User: The target is a bacterial C40 family peptidase: MTQTESAILAHARRCAPAESCGFVISTPEGEWYIPCVNISAEPEAYFRIAPEDWLRAEMQVEFVALVHSHPGGLAWLSEADRRLQIKSALSWWLVWRAEINKFLCVTP

The starting antibody Fv, numbered sequentially along each chain, is: VH: QVQLVQSGAEVKKPGASVKVSCKASGYTFKHANYNWVRQAPGQGLEWMGDITYKNGLPQYDKKFQGRVTMTRDTSISTAYMELSRLRSDDTAVYYCARDNFLFIFGGETEVWGQGTTVTVSS VL: DIQMTQSPSFLSASVGDRVTITCRASQGVDRLLAWYQQKPEKAPKRLIYAVDNLDSGVPSRFSGSGSGTEFTLTISSLQPEDFATYYCQQSLRVPDTFGQGTKLEIK

Folding the sequences together gives this model.
């Protein structure tokens, strides 16, 4: 288990039963997890990243993946998630029951 | 505030092509998504397709498949839509819209260009 | 293709009124439902994304609700600047279809 993966799982545990969210970024020093605040009005079912967290991450580095958790949900991306993944051109990593499921960027 | 500035109005004959440009006045988020939407005179909005700025891969309404090409040039923060084999019913205002945030982010407002009128007539 | 049907197509109301516009999808669209406002000879402006999230700078009198196939845009206290045509849009499945529009006129 990588340092990045450990940080992702720890963040998901801290946020449960709310969905955690964040980004994996790439730097010359390696991969890092940037935890973000879930500002969704229904955080146990949905996630929404605070704008300031996203803007800070975007300006500094290259994104590797968007990360979120399904503490009470399914182990896979919903159809809606897949549509947003395509539009964003990002890989999405999903935390489910202490596992990290990695879904590579999908082309149409 | 960021603006999307589109190329000027065009008058075309049937069978010709048109290429509309859409230039952002500031930084473009590399994972932004550009939509192209048209509106015929007196009609509603019609989605034509989108393109993800990062990878340049488009998705098209099948209605336009084979006639439309959406591209972008990241060095000048510009998206393009080209429609070929024009017909009179392609007469419309063509809009570009950039979405930095769809479902996930509650940040920057979706931005629309001013529209480009394309008239197709003999 | 998913068809989006708005009701009503035309609405006339007075300043201060509570206004509702409904949007029905021919099949479920999850939460990928947005609302747009368009004034004559202007580009559309997104008001709401993901059913019920206001875009930045959109007045709080606008709200969205719904799930599955049935969605509602509400203006709690109509203002003179709200005269416009309103569109819903689904983005779950390509093509990202708009509703036919609802023209709102102020009495």
């Amino acid at each position: 288990m990588t340092q990045t993966e450990s940080a992702i799982l720890a963040h998901a545990r801290r946020c449960a039963p709310a969905e955690s969210c964040g980004f994996v970024i790439s730097t010359p020093e390696g991969e890092w997890y940037i935890p973000c605040v879930n500002i969704s009005a229904e955080p146990e079912a949905y996630f929404r990243i605070a704008p300031e967290d996203w803007l800070r991450a975007e300006m500094q580095v290259e994104f590797v993946a968007l990360v979120h958790s399904h503490p009470g949900g399914l182990a896979w991306l919903s159809e809606a998630d897949r549509r947003l993944q395509i539009k964003s051109a990002l890989s999405w990593w999903l935390v489910w029951r202490a596992e990290i499921n990695k879904f590579l960027c999908v082309t149409p | 505030q960021v603006q999307l500035v589109q190329s000027g109005a065009e008058v075309k004959k049937p069978g010709a092509s048109v290429k509309v440009s859409c230039k952002a006045s500031g930084y473009t988020f590399k994972h932004a998504n550009y939509n192209w939407v048209r509106q015929a005179p007196g009609q509603g909005l019609e989605w034509m397709g989108d393109i993800t700025y990062k990878n340049g891969l488009p998705q098209y309404d099948k209605k336009f498949q084979g006639r439309v090409t959406m591209t972008r040039d990241t060095s000048i923060s510009t998206a393009y839509m080209e429609l070929s084999r024009l017909r009179s019913d392609d007469t419309a205002v063509y809009y570009c819209a950039r979405d930095n945030f769809l479902f996930i982010f509650g940040g920057e407002t979706e931005v629309w260009g001013q529209g480009t009128t394309v008239t197709v007539s003999s | 293709d998913i068809q989006m049907t708005q009701s009503p197509s035309f609405l006339s109301a007075s300043v201060g009124d509570r206004v509702t516009i409904t949007c029905r999808a021919s099949q479920g669209v999850d939460r990928l439902l947005a609302w747009y406002q368009q004034k004559p000879e202007k580009a559309p402006k997104r008001l709401i994304y993901a059913v019920d999230n206001l875009d930045s700078g959109v007045p709080s009198r606008f709200s969205g609700s719904g799930s599955g196939t049935e969605f509602t845009l509400t203006i709690s206290s109509l203002q003179p600047e709200d005269f416009a045509t309103y569109y819903c849009q689904q983005s779950l499945r390509v093509p990202d279809t708009f509703g036919q529009g609802t023209k709102l006129e102020i009495k």

Expert: All structures and binding effects here are computed predictions, not experimental findings.

User: What do heavy L57->Y and I104->G do?

Expert: Heavy L57 in CDR-H2 has no steady contact, while heavy I104 in CDR-H3 touches the target's F47, I49 and W92. Predicted affinity increases, making this the incumbent. Heavy Y57 meets target I86, V106 and P108, perhaps outweighing the packing that glycine gives up.

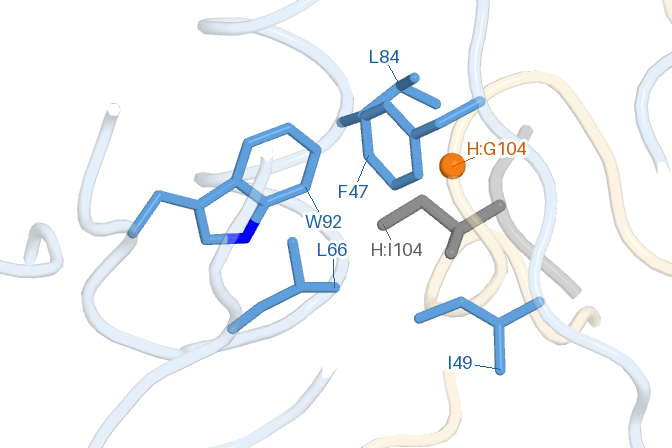
Heavy I104->G near target F47, I49 and W92, with the old side chain gray, the new orange and the target blue. Throughout, dashed lines are the polar contacts of just the one model drawn; only those that persist from model to model count as bonds in the text.

User: What about heavy F105->Y with light D30->R and L32->Q?

Expert: All three touch target A80; heavy F105 and light L32 also reach L84. The calculation disfavors this step. Tyrosine hydrogen-bonds to target D81, but both light-chain positions lose packing, which may cost more.

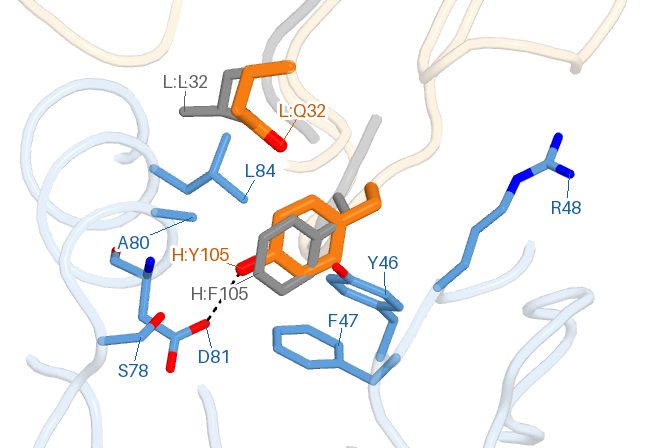
Heavy F105->Y and light L32->Q near target A80, D81 and L84.

User: And heavy T52->V, F101->L and F105->Y?

Expert: Heavy T52 rests against target K87 and A89, and both phenylalanines against L84. Predicted affinity is about unchanged, so the incumbent stays. Tyrosine again bonds to target D81, possibly offsetting leucine's lost contact and a broken salt bridge between heavy D50 and target K87.

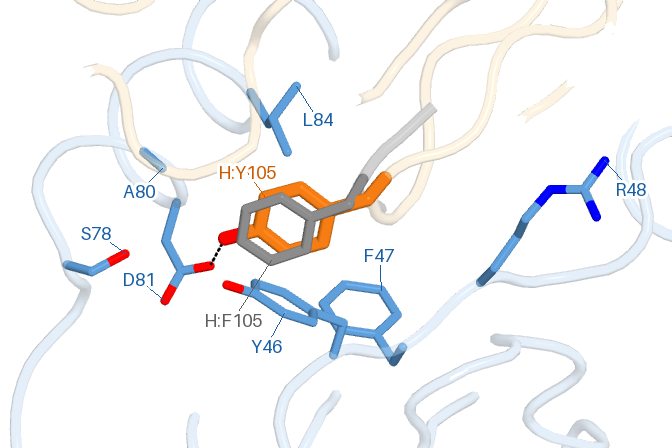
Heavy F105->Y near target F47 and D81.

User: How about heavy T52->E with light Y49->N and S91->R?

Expert: Heavy T52 contacts target K87, light Y49 grazes R48, and light S91's backbone bonds to R83. This variant is predicted to bind worse. The arginine lands near target K87, suggesting charge repulsion, and two salt bridges disappear.

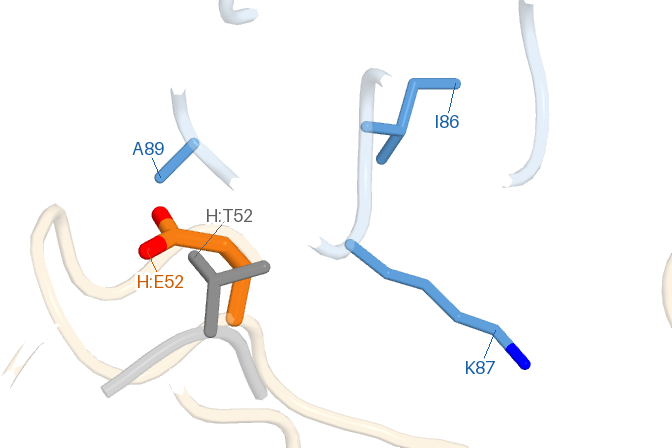
Heavy T52->E near target K87 and A89.

User: What happens with heavy N33->W and F103->D?

Expert: Heavy N33 touches target K87; heavy F103 lies against W54 and bonds to I49's backbone. Predicted affinity decreases. The pose shifts and both replacements make little contact. Aspartate probably suits this hydrophobic patch poorly.

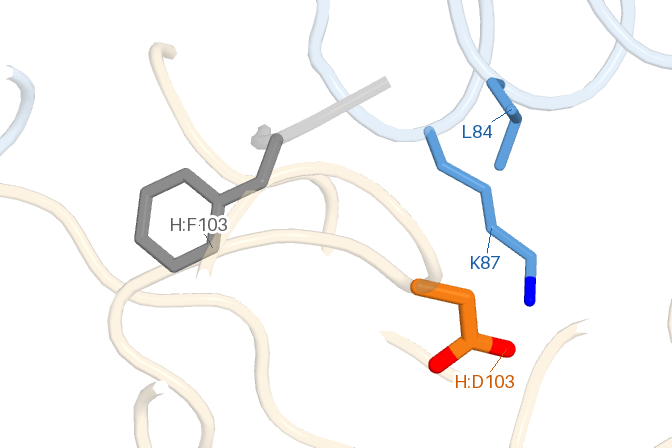
Heavy F103->D near target L84 and K87, with the old binder overlaid on the new pose.

User: And heavy T52->P with Y57->F?

Expert: The threonine touches target K87 and A89, the tyrosine I86, V106 and P108. The calculation has no clear preference, and the incumbent remains. Proline keeps target K87 and phenylalanine moves to T107, while new contacts from neighboring residues may compensate for those lost.

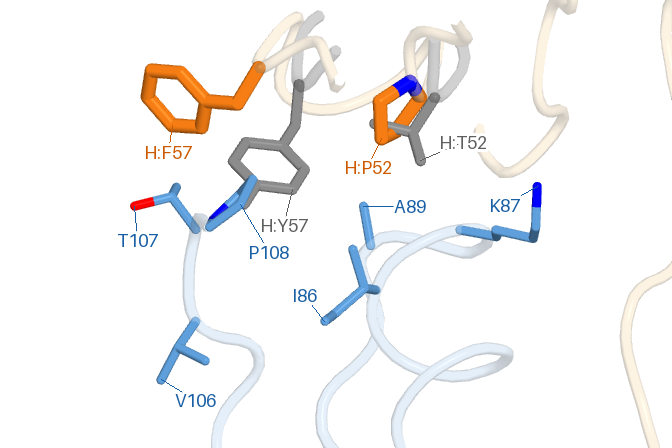
Heavy T52->P and Y57->F near target K87, V106 and T107.

User: What of heavy N100->I and light V94->T?

Expert: Heavy N100 lacks a steady partner, and light V94 in CDR-L3 brushes target R83. The pair is predicted to bind better and is carried forward. Threonine's hydroxyl can now hydrogen-bond to target R83, while isoleucine grazes L55 and nearby CDR-H3 contacts rearrange. Either mutation could be responsible.

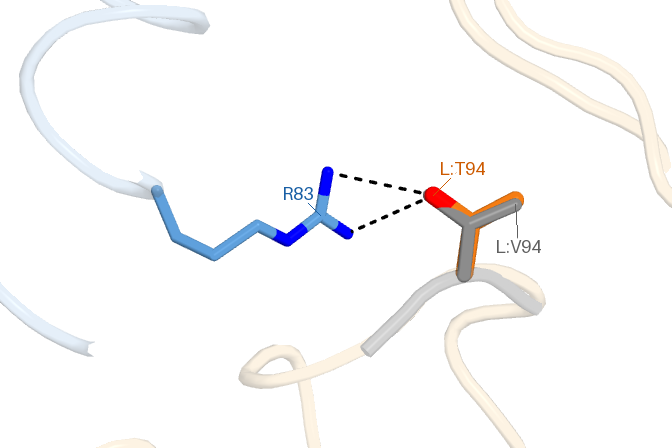
Light V94->T beside target R83.

User: How do heavy F29->Y and F103->P fare with light T94->V?

Expert: Heavy F29 in CDR-H1 touches target L55 and E58; heavy F103 contacts F23, I49, P51, W54 and L55; light T94 bonds to R83. The calculation favors this step, which becomes the incumbent.

Tyrosine adds target M59, while valine gives up the R83 bond. Proline keeps the backbone bond to target I49 and nestles against I49, W54 and L66. Its rigid ring may set the loop's shape, since heavy F101 now bonds to target W54, but no mutation is isolated here.

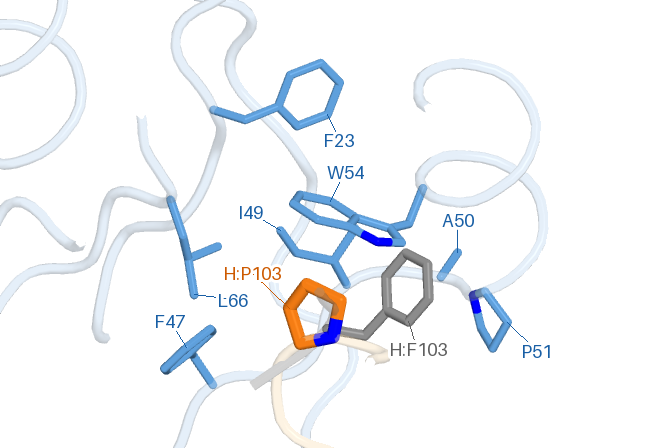
Heavy F103->P near target I49, W54 and L66.

User: What about heavy G104->E and E108->R?

Expert: Heavy G104's backbone bonds to target R48, and heavy E108 skims P51. Predicted affinity decreases. The new glutamate lies against target R48 without a salt bridge, and arginine makes only glancing contact. Heavy P103 loses its backbone bond, so the loop may need glycine's conformational freedom.

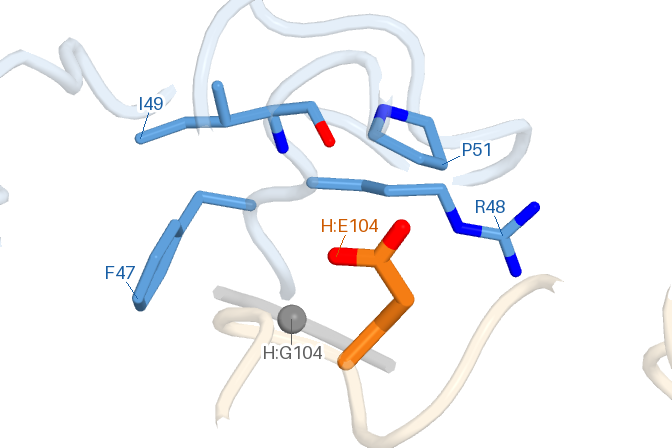
Heavy G104->E near target R48 and I49.

User: And heavy F101->K with L102->Y?

Expert: Heavy F101 sits among target W54, L66, S88, L90 and W92, while heavy L102 covers P51 and L55. The pair is disfavored by the calculation. Tyrosine touches target P51 and W54, but lysine reaches only K87 and S88, probably because a largely hydrophobic pocket accommodates charge poorly.

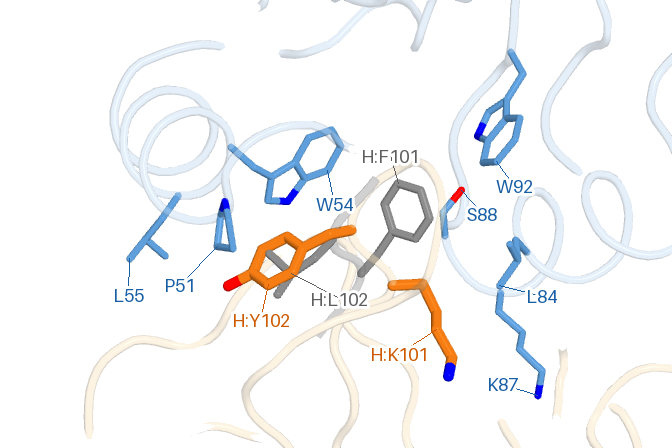
Heavy F101->K and L102->Y near target P51, W54 and S88.

User: What do heavy G56->V and P103->M do?

Expert: Heavy G56 grazes target P108, and heavy P103 holds the backbone bond to I49. Predicted affinity decreases sharply. Valine finds no steady partner, while methionine loses that bond and shifts to target F47, L84 and W92. Hydrophobicity alone may not preserve the loop's fit, though losing the glycine could also matter.

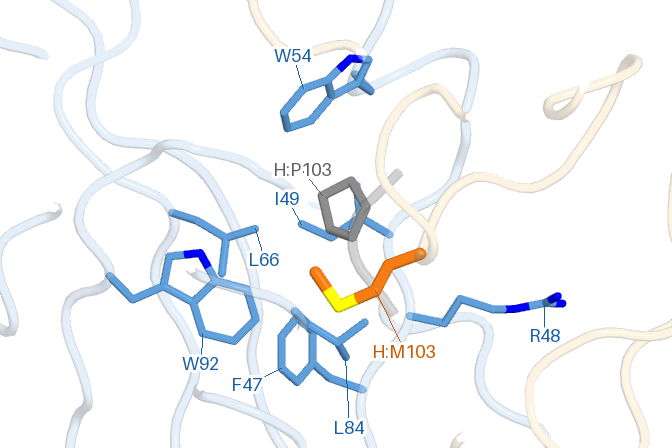
Heavy P103->M near target F47, I49 and W92.

User: How about heavy F101->W and light R31->Y?

Expert: Heavy F101 occupies the pocket by target W54, and light R31 leans on Y46. This variant is predicted to bind worse. Tyrosine gains target A80, L84 and a bond to D81, but tryptophan sits outside the pocket against L84 and K87, perhaps too bulky to enter.

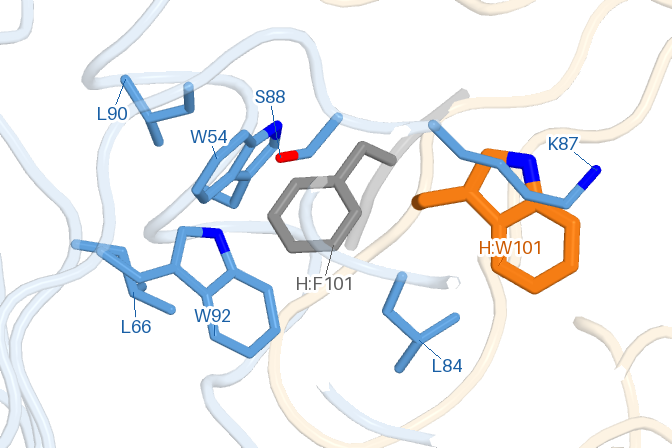
Heavy F101->W near target W54, L84 and K87.

User: And heavy Y29->W with F105->R?

Expert: Heavy Y29 touches target L55, E58 and M59; heavy F105 now contacts I39, R48 and P51. The calculation disfavors the change. Tryptophan loses target M59 and arginine keeps only P51, so reduced packing is a plausible cause.

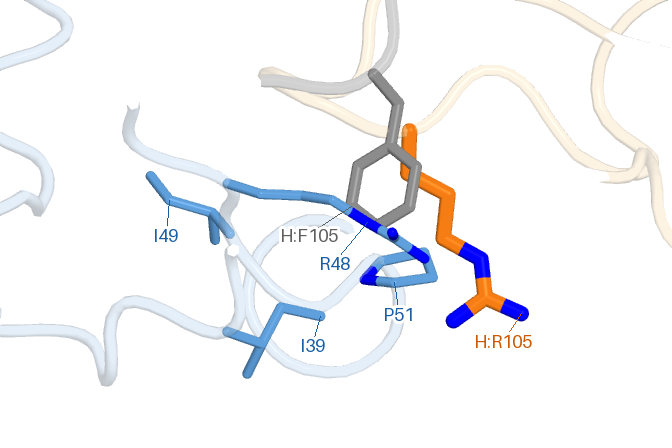
Heavy F105->R near target I39, R48 and P51.

User: What of heavy Y57->L and F105->Y?

Expert: Heavy Y57 spans target I86 and V106 through P108, and heavy F105 lies on I39, R48 and P51. Predicted affinity decreases. Leucine retains only target P108, and the new tyrosine moves to L84. Both patches seem less well covered.

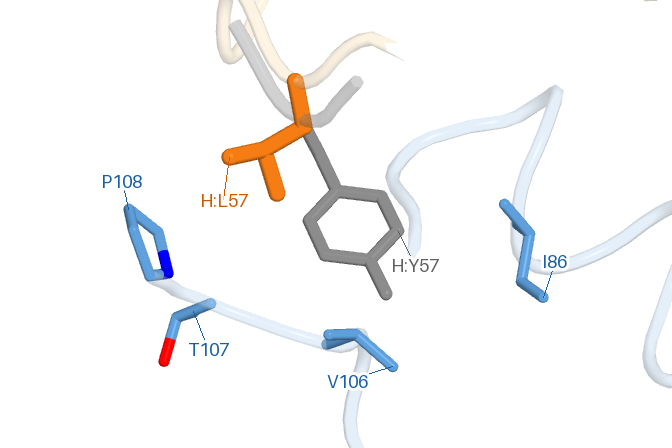
Heavy Y57->L near target I86, V106 and P108.

User: And heavy F105->Y with G106->K?

Expert: Heavy F105 has those same three partners, and heavy G106 brushes target L84. The pair is predicted to bind worse. Neither replacement holds a steady contact, suggesting that the added hydroxyl or the lysine displaces this stretch of loop.

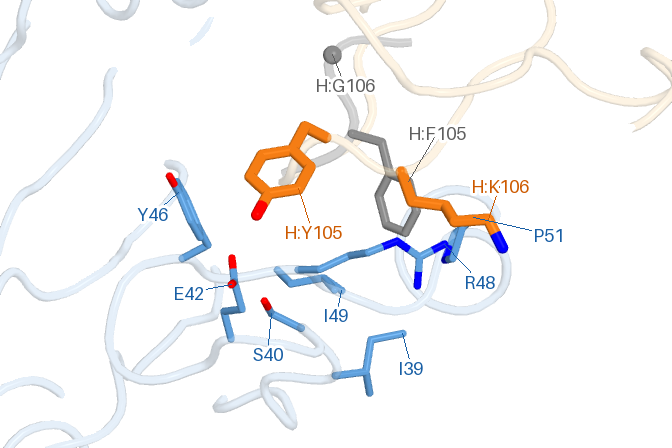
Heavy F105->Y and G106->K near target I39, R48 and P51.

User: Which design ranks highest overall?

Expert: The incumbent from the eighth step, carrying heavy F29->Y, L57->Y, N100->I, F103->P and I104->G, is predicted to bind far better than the start, with a confidently modelled interface. Its sequence is: VH: QVQLVQSGAEVKKPGASVKVSCKASGYTYKHANYNWVRQAPGQGLEWMGDITYKNGYPQYDKKFQGRVTMTRDTSISTAYMELSRLRSDDTAVYYCARDIFLPGFGGETEVWGQGTTVTVSS VL: DIQMTQSPSFLSASVGDRVTITCRASQGVDRLLAWYQQKPEKAPKRLIYAVDNLDSGVPSRFSGSGSGTEFTLTISSLQPEDFATYYCQQSLRVPDTFGQGTKLEIK

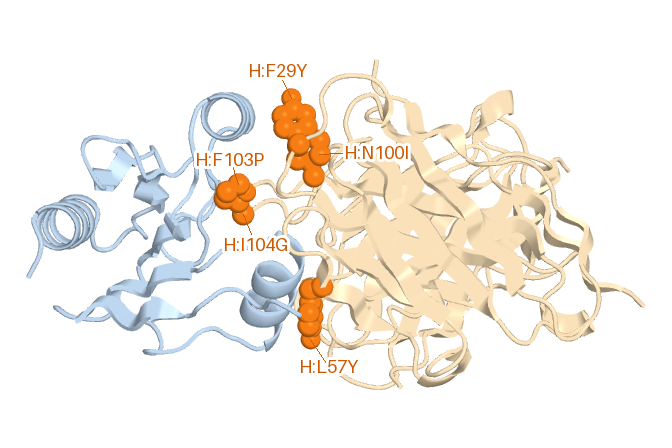
The final complex, with the target pale blue, the binder pale orange and side chains that differ from the start as orange spheres.

User: What does this target want from a binder?

Expert: The predictions favor a hydrophobic, closely fitted CDR-H3. Heavy F101 fills the target pocket of W54, L66, L90 and W92, and heavy L102 covers P51 and L55. Heavy P103 and G104 offer backbone bonds to target I49 and R48, and heavy F105 lies across I39, R48 and P51. Tyrosines at heavy 29 and 57 extend the packing to target M59 and the V106 loop.

Around this core, the favored design pairs opposite charges: heavy K54 with target E62, light R93 with target E79, and light D96 with target R83 and K87.

The calculation disfavors variants with charged residues at heavy 101 or 103 through 106, tryptophan at heavy 101, methionine at heavy 103, or arginine near target K87. Because every step combines mutations, these preferences for single positions remain inferences.